Interviewer: The starting design is a nanobody against a MarR family transcriptional regulator from Enterobacterales.

Target: MIYCKRVYESVSPEDGYRVLVDRLWPRGIKKTDLQYREWNKEVAPSNELRKWFHQNTDQFSAFIERYYQELNNNPQSWVALIEKAQQGNLTLLYSAKDAEHNQAQVLKAFIEENIQSLDK

Starting design: QVQLVESGGGLVQPGGSLRLSCAASGFIFGLYAMNWVRQPPGKGLEWVSAIRRFNGKTYYADSVEGRFTIIRDNDKKMVYLQMTSLKTEDTAVYYCARVRGAVRRGRLDGINPEGQGTQVTVSS

Predicted structure:
Amino acid sequence: MIYCKRVYESVSPEDGYRVLVDRLWPRGIKKTDLQYREWNKEVAPSNELRKWFHQNTDQFSAFIERYYQELNNNPQSWVALIEKAQQGNLTLLYSAKDAEHNQAQVLKAFIEENIQSLDK
Amino acid sequence: QVQLVESGGGLVQPGGSLRLSCAASGFIFGLYAMNWVRQPPGKGLEWVSAIRRFNGKTYYADSVEGRFTIIRDNDKKMVYLQMTSLKTEDTAVYYCARVRGAVRRGRLDGINPEGQGTQVTVSS
């Protein structure tokens, strides 16, 4: 299973492999306090896209399309996450307040689609 | 509340064309793959076509390949099915359906129609 969880929520054994998918370190959390296996900055939206979406929060459809293009252009950032999701639970950690309109939700959908792309 | 509203069906002669529409609301459209399925008279659901979220990759049942085209518009939250060279065997109620997981060619797993459907009748 692939989960999205805010960094401020409690850790659960069901979380499995916990990966932070923010490009910037979350505010208000010391690095020693966050329980995570990986901080993957390269899979996060670019600084340009993150700043654009911060000023255009009503344009999530456009954000999804642009972030999807960034992911397609950088397969090295997410191929290992495919393997982790196949081995067990994968939790995408994020800091955004909106639990539905954030990059972790897009990345989850992208990984789910690419796990099963082995069908020809 | 999730809503999928199908439209554009009708009565058409063999060899004719129709374009079906599906209007989506109540969910984040861009995070779902979209499908068309159909129910012929007195039969169960048949998978027709699917389109992935963003790369636009499309999949078709063998019976409709080359005649039908699935299209999505993420900005308008619409899915279309352009049908040409229609046959009497295409007579059915057509439904669109959303899938969060992977799209598998010819598979109905996890595909549950949520709208009323639109009737397509191909008859002389």

How does it sit?

Designer: Every structure and binding effect here is computed, not measured. Numbering is sequential along each chain, with no antibody scheme.

The binder lies across a mostly helical surface. Its Ile28, Leu31 and Phe54 cover a largely hydrophobic patch that includes target Phe60, Ile64, Tyr68 and Val106. Its Arg53, Arg100 and Arg104 form salt bridges with target Glu113, Glu112 and Asp119, respectively.

Interviewer: Take Ile28 to Leu with Arg52 to Ser. The isoleucine rests on target Phe60, Glu100 and His101, the arginine on Glu113. Which way does affinity move?

Designer: Sharply downward, by prediction. No reliable pose emerges, so the contacts can't say which change is responsible.

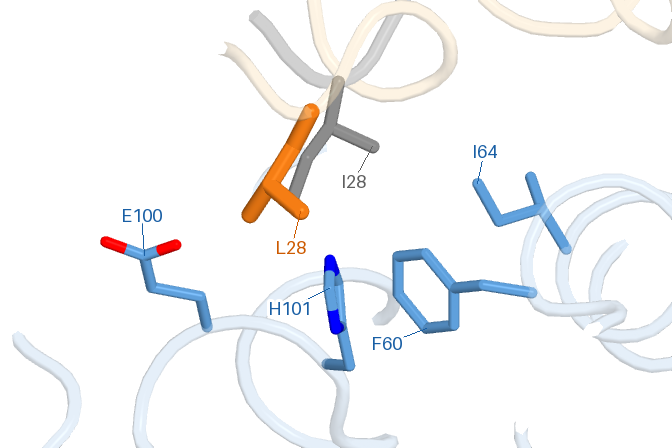
Ile28 to Leu near target Phe60, Ile64, Glu100 and His101, with the old side chain gray, the new one orange and target residues blue. Throughout, dashed lines are the polar contacts of just the one model drawn; a bond that most other predictions lack is treated as absent in the text.

Interviewer: True or false: Arg52 to Gly alone, beside target Glu113, strengthens binding.

Designer: False; predicted binding is far weaker, again without a dependable pose. The arginine probably suits this acidic surface, and glycine may also loosen the loop.

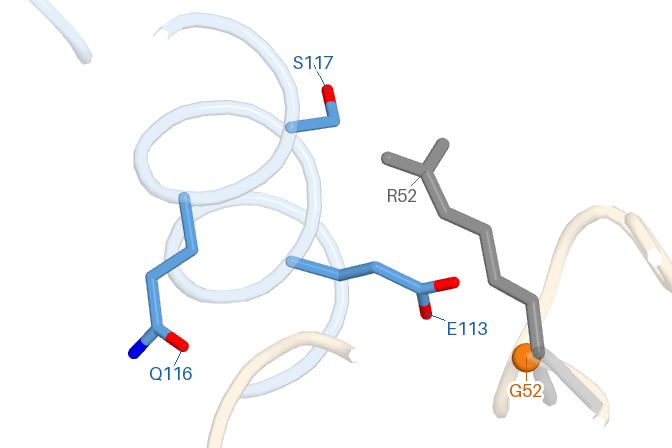
Arg52 to Gly near target Glu113, Gln116 and Ser117.

Interviewer: Your verdict on Ile28 to Val, by target Phe60, combined with Arg52 to Gly, by Glu113?

Designer: Strongly detrimental in the prediction, with no convincing pose. The glycine does that on its own, so we learn little about valine.

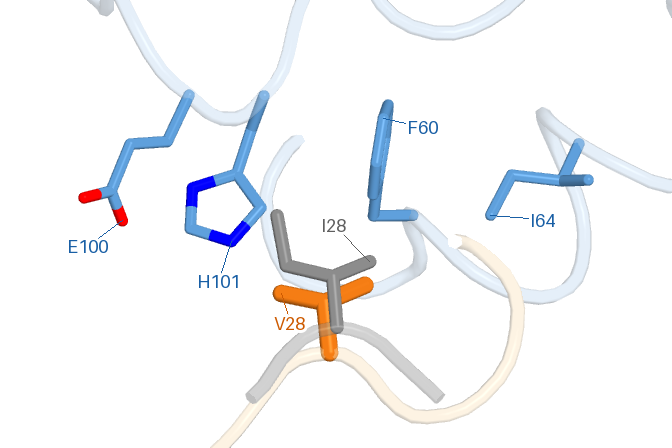
Ile28 to Val near target Phe60, Ile64, Glu100 and His101.

Interviewer: Where do Leu31 to Val and Ala102 to Ile take affinity? The leucine touches target Ile64, Gln105 and Val106, the alanine Gln116.

Designer: It is expected to fall steeply, and the binder can't be placed with confidence. Valine may be too short or isoleucine too bulky; the pair doesn't separate them.

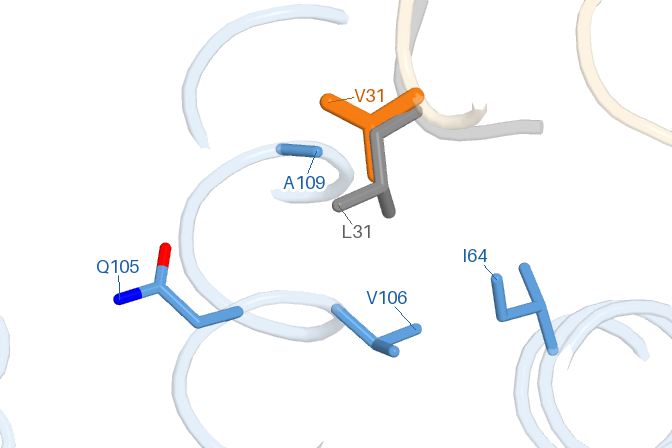
Leu31 to Val near target Ile64, Gln105, Val106 and Ala109.

Interviewer: True or false: Arg53 to Val with Phe54 to Leu improves binding. The arginine meets target Ala109 and Glu113, the ring Ile64 and Tyr68.

Designer: False; modelled binding weakens. Val53 touches target Tyr68 and keeps a backbone hydrogen bond to Glu113, whose salt bridge passes to binder Arg52. Leu54 finds no lasting contact, so lost ring packing may contribute.

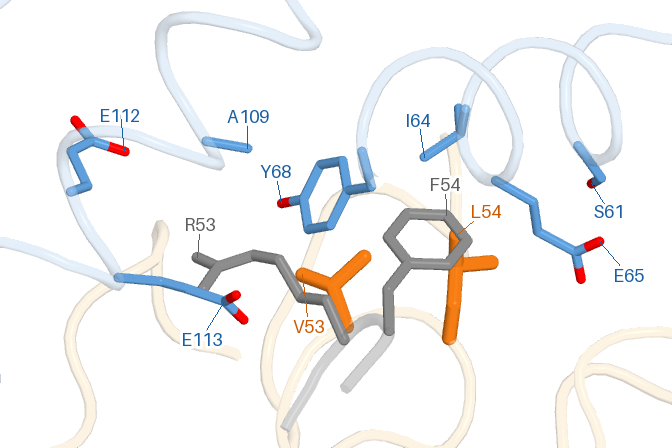
Arg53 to Val and Phe54 to Leu near target Ile64, Tyr68, Ala109 and Glu113.

Interviewer: What's the verdict on Ala33 to Ile with Ala102 to Val? The first has no stable target contact; the second leans on target Gln116.

Designer: Predicted to be beneficial, and this design becomes the incumbent. Val102 lies against target Glu112 and Ile115, while binder Arg53 and Arg100 gain hydrogen bonds to the backbones of target Ala109 and Gln105. Valine plausibly fills space better, though Ile33, still without a steady contact, may help indirectly.

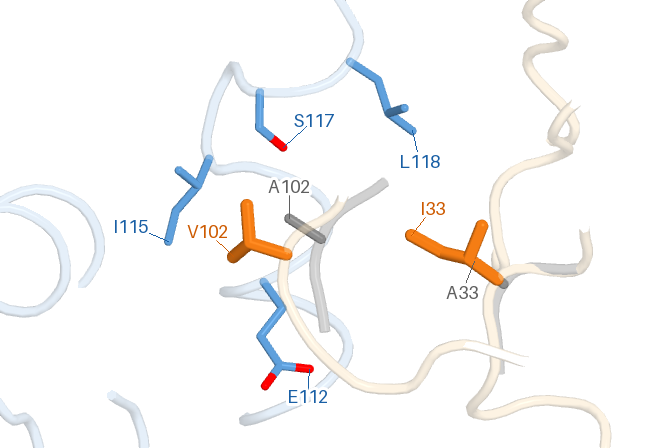
Ala33 to Ile and Ala102 to Val, with the old binder laid onto the new pose, near target Glu112, Ile115, Ser117 and Leu118.

Interviewer: Up or down for Ile28 to Leu with Tyr59 to Asp? The isoleucine meets target Phe60, Glu100 and His101, the tyrosine Leu118 and Asp119.

Designer: Down, in computed affinity. Leu28 loses target Glu100, and binder Phe54 loses Ile64. Asp59 trades the tyrosine's packing for a salt bridge with target Lys120, and binder Arg52 and Val103 hydrogen-bond to Gln116. The polar gains apparently don't repay the lost packing.

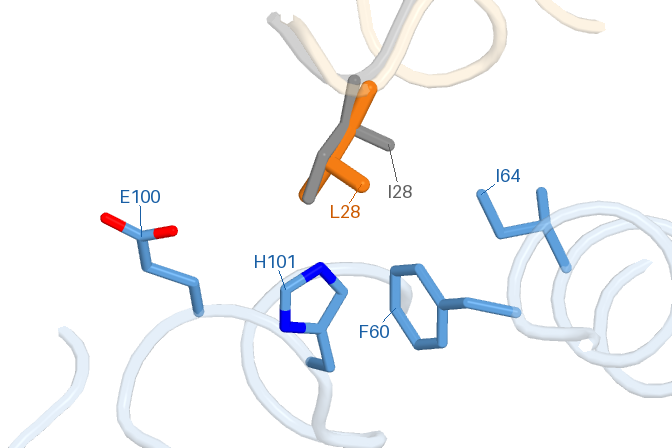
Ile28 to Leu near target Phe60, Ile64, Glu100 and His101.

Interviewer: True or false: Arg53 to Asn with Tyr59 to Val tightens binding. The arginine now engages target Ala109, Glu112 and Glu113, the tyrosine Leu118 and Asp119.

Designer: False; predicted binding is much weaker. Asn53 only grazes target Ala109 and Glu113, and Val59 keeps just Leu118. Binder Arg52 and Gly101 gain hydrogen bonds, but the lost charge and reach probably matter more.

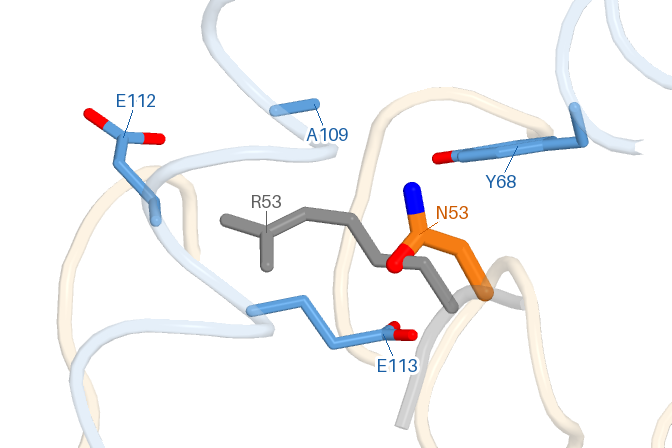
Arg53 to Asn near target Tyr68, Ala109, Glu112 and Glu113.

Interviewer: Your verdict on binder Asp109 to Glu? The aspartate has no regular partner on the target.

Designer: Neutral, as modelled, so the incumbent stays. Glutamate finds no partner either and preserves the charge, which may be why. Binder Arg100 loses its hydrogen bond to the backbone of target Gln105 at no evident cost.

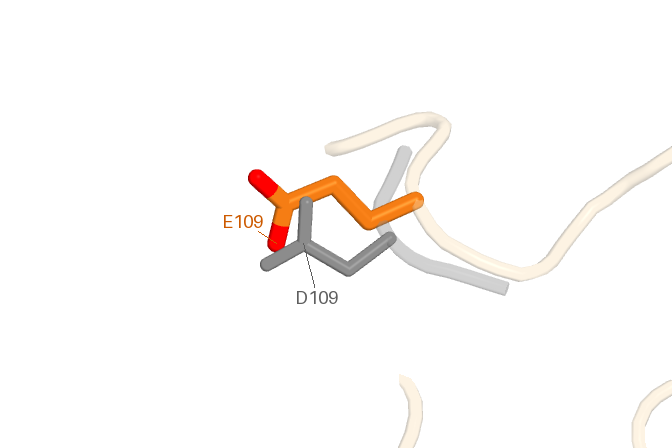
Binder Asp109 to Glu, with no target residue close enough to draw.

Interviewer: Which direction for Ile28 to Val with Asn55 to Gly? The isoleucine contacts target Phe60, Glu100 and His101; the asparagine brushes Tyr68 and Glu113.

Designer: Downward; affinity is expected to drop. Val28 loses target Glu100, Gly55 holds no contact, and binder Phe54 comes away from Ala109, Phe110 and Glu113. A flexible glycine might unsettle the neighbouring ring.

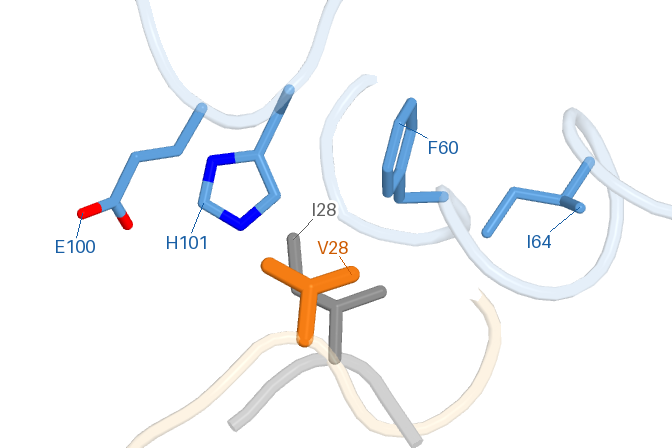
Ile28 to Val near target Phe60, Ile64, Glu100 and His101.

Interviewer: True or false: Ile28 to Val with binder Gly110 to Ser strengthens binding. The isoleucine has those same partners, and the glycine has no steady one.

Designer: True; predicted binding improves, and both changes carry forward. Val28 keeps only target Phe60, and Ser110 stays off the interface. Binder Gly101 gains a backbone hydrogen bond to target Glu112, while binder Arg53 loses its bond to Ala109. Serine may reshape the loop, but the contacts don't clearly explain the gain.

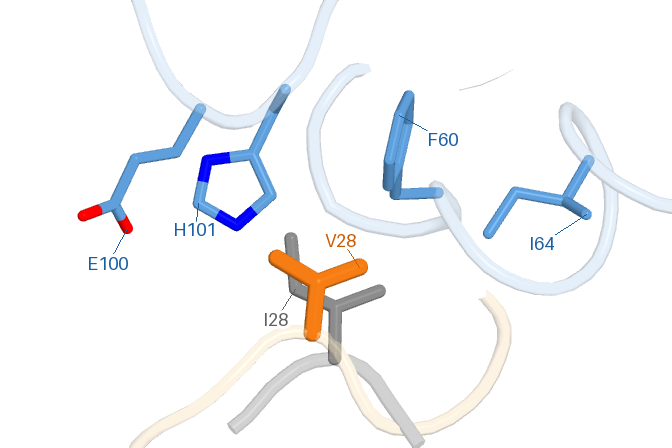
Ile28 to Val beside target Phe60, Ile64, Glu100 and His101.

Interviewer: How do you judge Val102 to Ala with Ile111 to Val? The valine sits against target Glu112 and Ile115; the isoleucine has no lasting contact.

Designer: Detrimental, by prediction. Ala102 merely skims target Gln116, and Val111 finds no partner. Hydrogen bonds from binder Tyr59 to target Asp119 and from binder Gly101 to target Glu112 disappear. That fits a need for some bulk at 102, without isolating it.

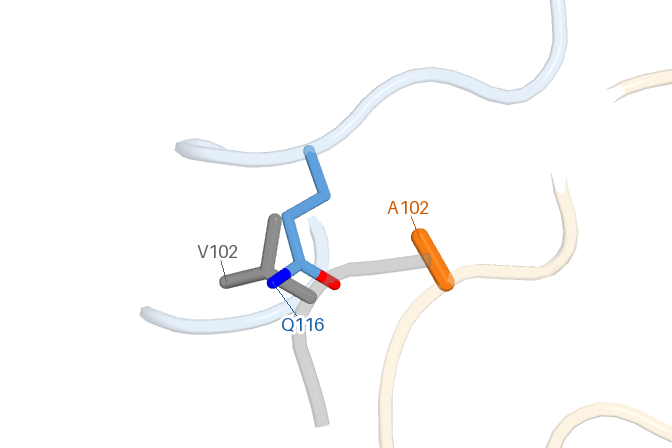
Val102 to Ala near target Gln116, with the old binder laid onto the new pose.

Interviewer: Which way does affinity go with Phe54 to His and Tyr59 to His? The phenylalanine nestles among target Ile64, Tyr68, Ala109, Phe110 and Glu113. The tyrosine touches Leu118 and hydrogen-bonds to Asp119.

Designer: Far downward, as computed. His54 retains only target Tyr68 and adds a hydrogen bond to Asn72; His59 retains only Leu118. Other losses include binder Lys57's salt bridge with target Asp119. Histidine is probably too polar for the pocket around position 54, though either change could contribute.

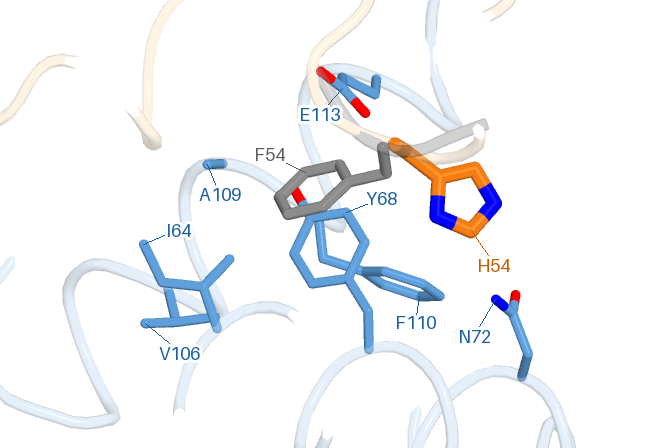
Phe54 to His near target Ile64, Tyr68, Asn72, Ala109 and Phe110.

Interviewer: True or false: Arg100 to Ser improves binding. The arginine hydrogen-bonds to target Gln105 and lies near Lys108.

Designer: True; modelled binding strengthens, giving a new incumbent. Ser100 makes no persistent contact. Relieving repulsion between two positive side chains plausibly outweighs the lost hydrogen bonds.

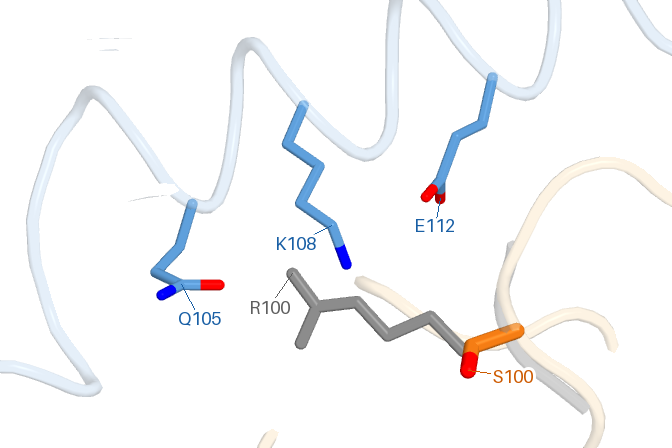
Arg100 to Ser near target Gln105, Lys108 and Glu112.

Interviewer: Your verdict on Arg52 to Lys with Phe54 to Leu? The arginine touches target Glu113, and the ring fills the pocket we just described.

Designer: Predicted to be severely detrimental. Lys52 still meets target Glu113. Leu54 touches target Ile64, Glu65 and Tyr68 but gives up Ala109, Phe110 and Glu113. Spanning the pocket seems to take the larger ring, although lysine may share the blame.

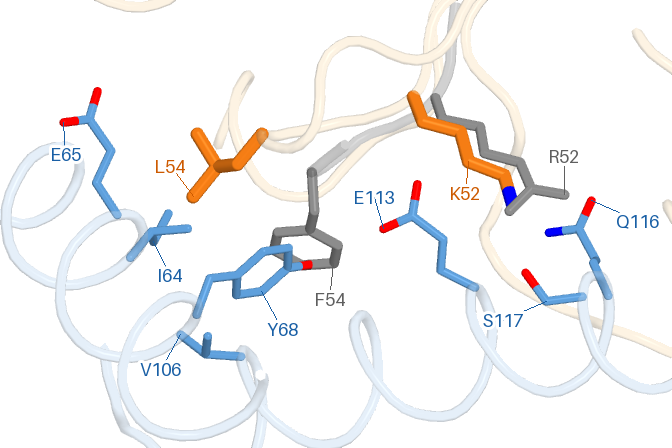
Arg52 to Lys and Phe54 to Leu near target Ile64, Glu65, Tyr68 and Glu113.

Interviewer: Where does Val102 to His send affinity? The valine rests on target Glu112 and Ile115.

Designer: Steeply downward, in the prediction. His102 keeps only target Ile115, and binder Tyr59 loses Leu118. A larger, polar ring probably fits poorly where compact valine sits.

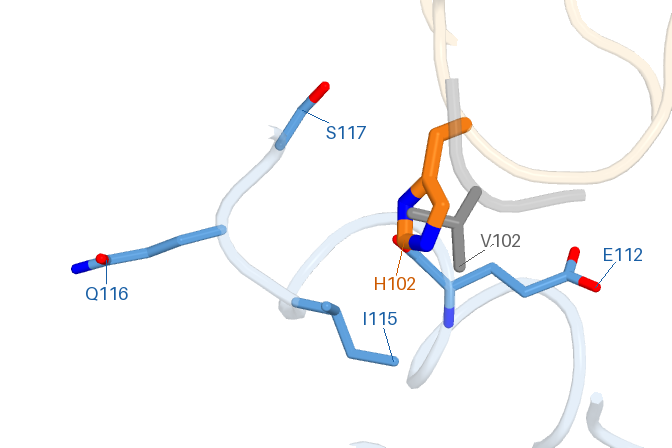
Val102 to His near target Glu112, Ile115, Gln116 and Ser117.

Interviewer: Which design comes out best overall?

Designer: The one carrying Ile28 to Val, Ala33 to Ile, Arg100 to Ser, Ala102 to Val and Gly110 to Ser. Its predicted binding is far better than the starting design's, and its interface is modelled with confidence.

Final design: QVQLVESGGGLVQPGGSLRLSCAASGFVFGLYIMNWVRQPPGKGLEWVSAIRRFNGKTYYADSVEGRFTIIRDNDKKMVYLQMTSLKTEDTAVYYCARVSGVVRRGRLDSINPEGQGTQVTVSS

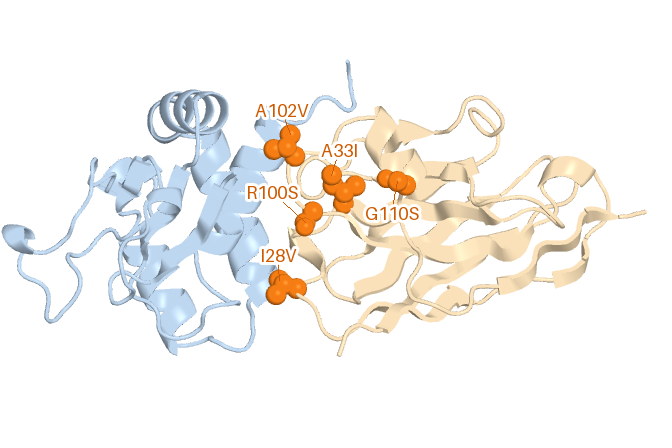
The whole final complex, target pale blue and binder pale orange, with side chains that differ from the start as orange spheres.

Interviewer: So what does this target want from a binder?

Designer: The predictions favor hydrophobic packing bordered by well-placed positive charge. For packing, that means phenylalanine at binder position 54 among target Ile64, Tyr68 and Phe110, leucine at 31 against Ile64 and Val106, and compact valine at 102 against Glu112 and Ile115. Valine at 28 can cover target Phe60, though its outcome varies with the accompanying change.

For the acidic surface, they favor binder Arg52 and Arg53 by target Glu113, with Arg53 and the backbone of binder Gly101 also engaging Glu112. Binder Lys57 and Tyr59 hold target Asp119, and Tyr59 joins binder Leu108 against target Leu118.

They argue against glycine at 52, histidine at 102, and arginine at 100, where a small neutral serine fares better near target Lys108. Smaller side chains at 31, 53, 54 and 59 also look unfavorable, but that evidence comes only from paired changes.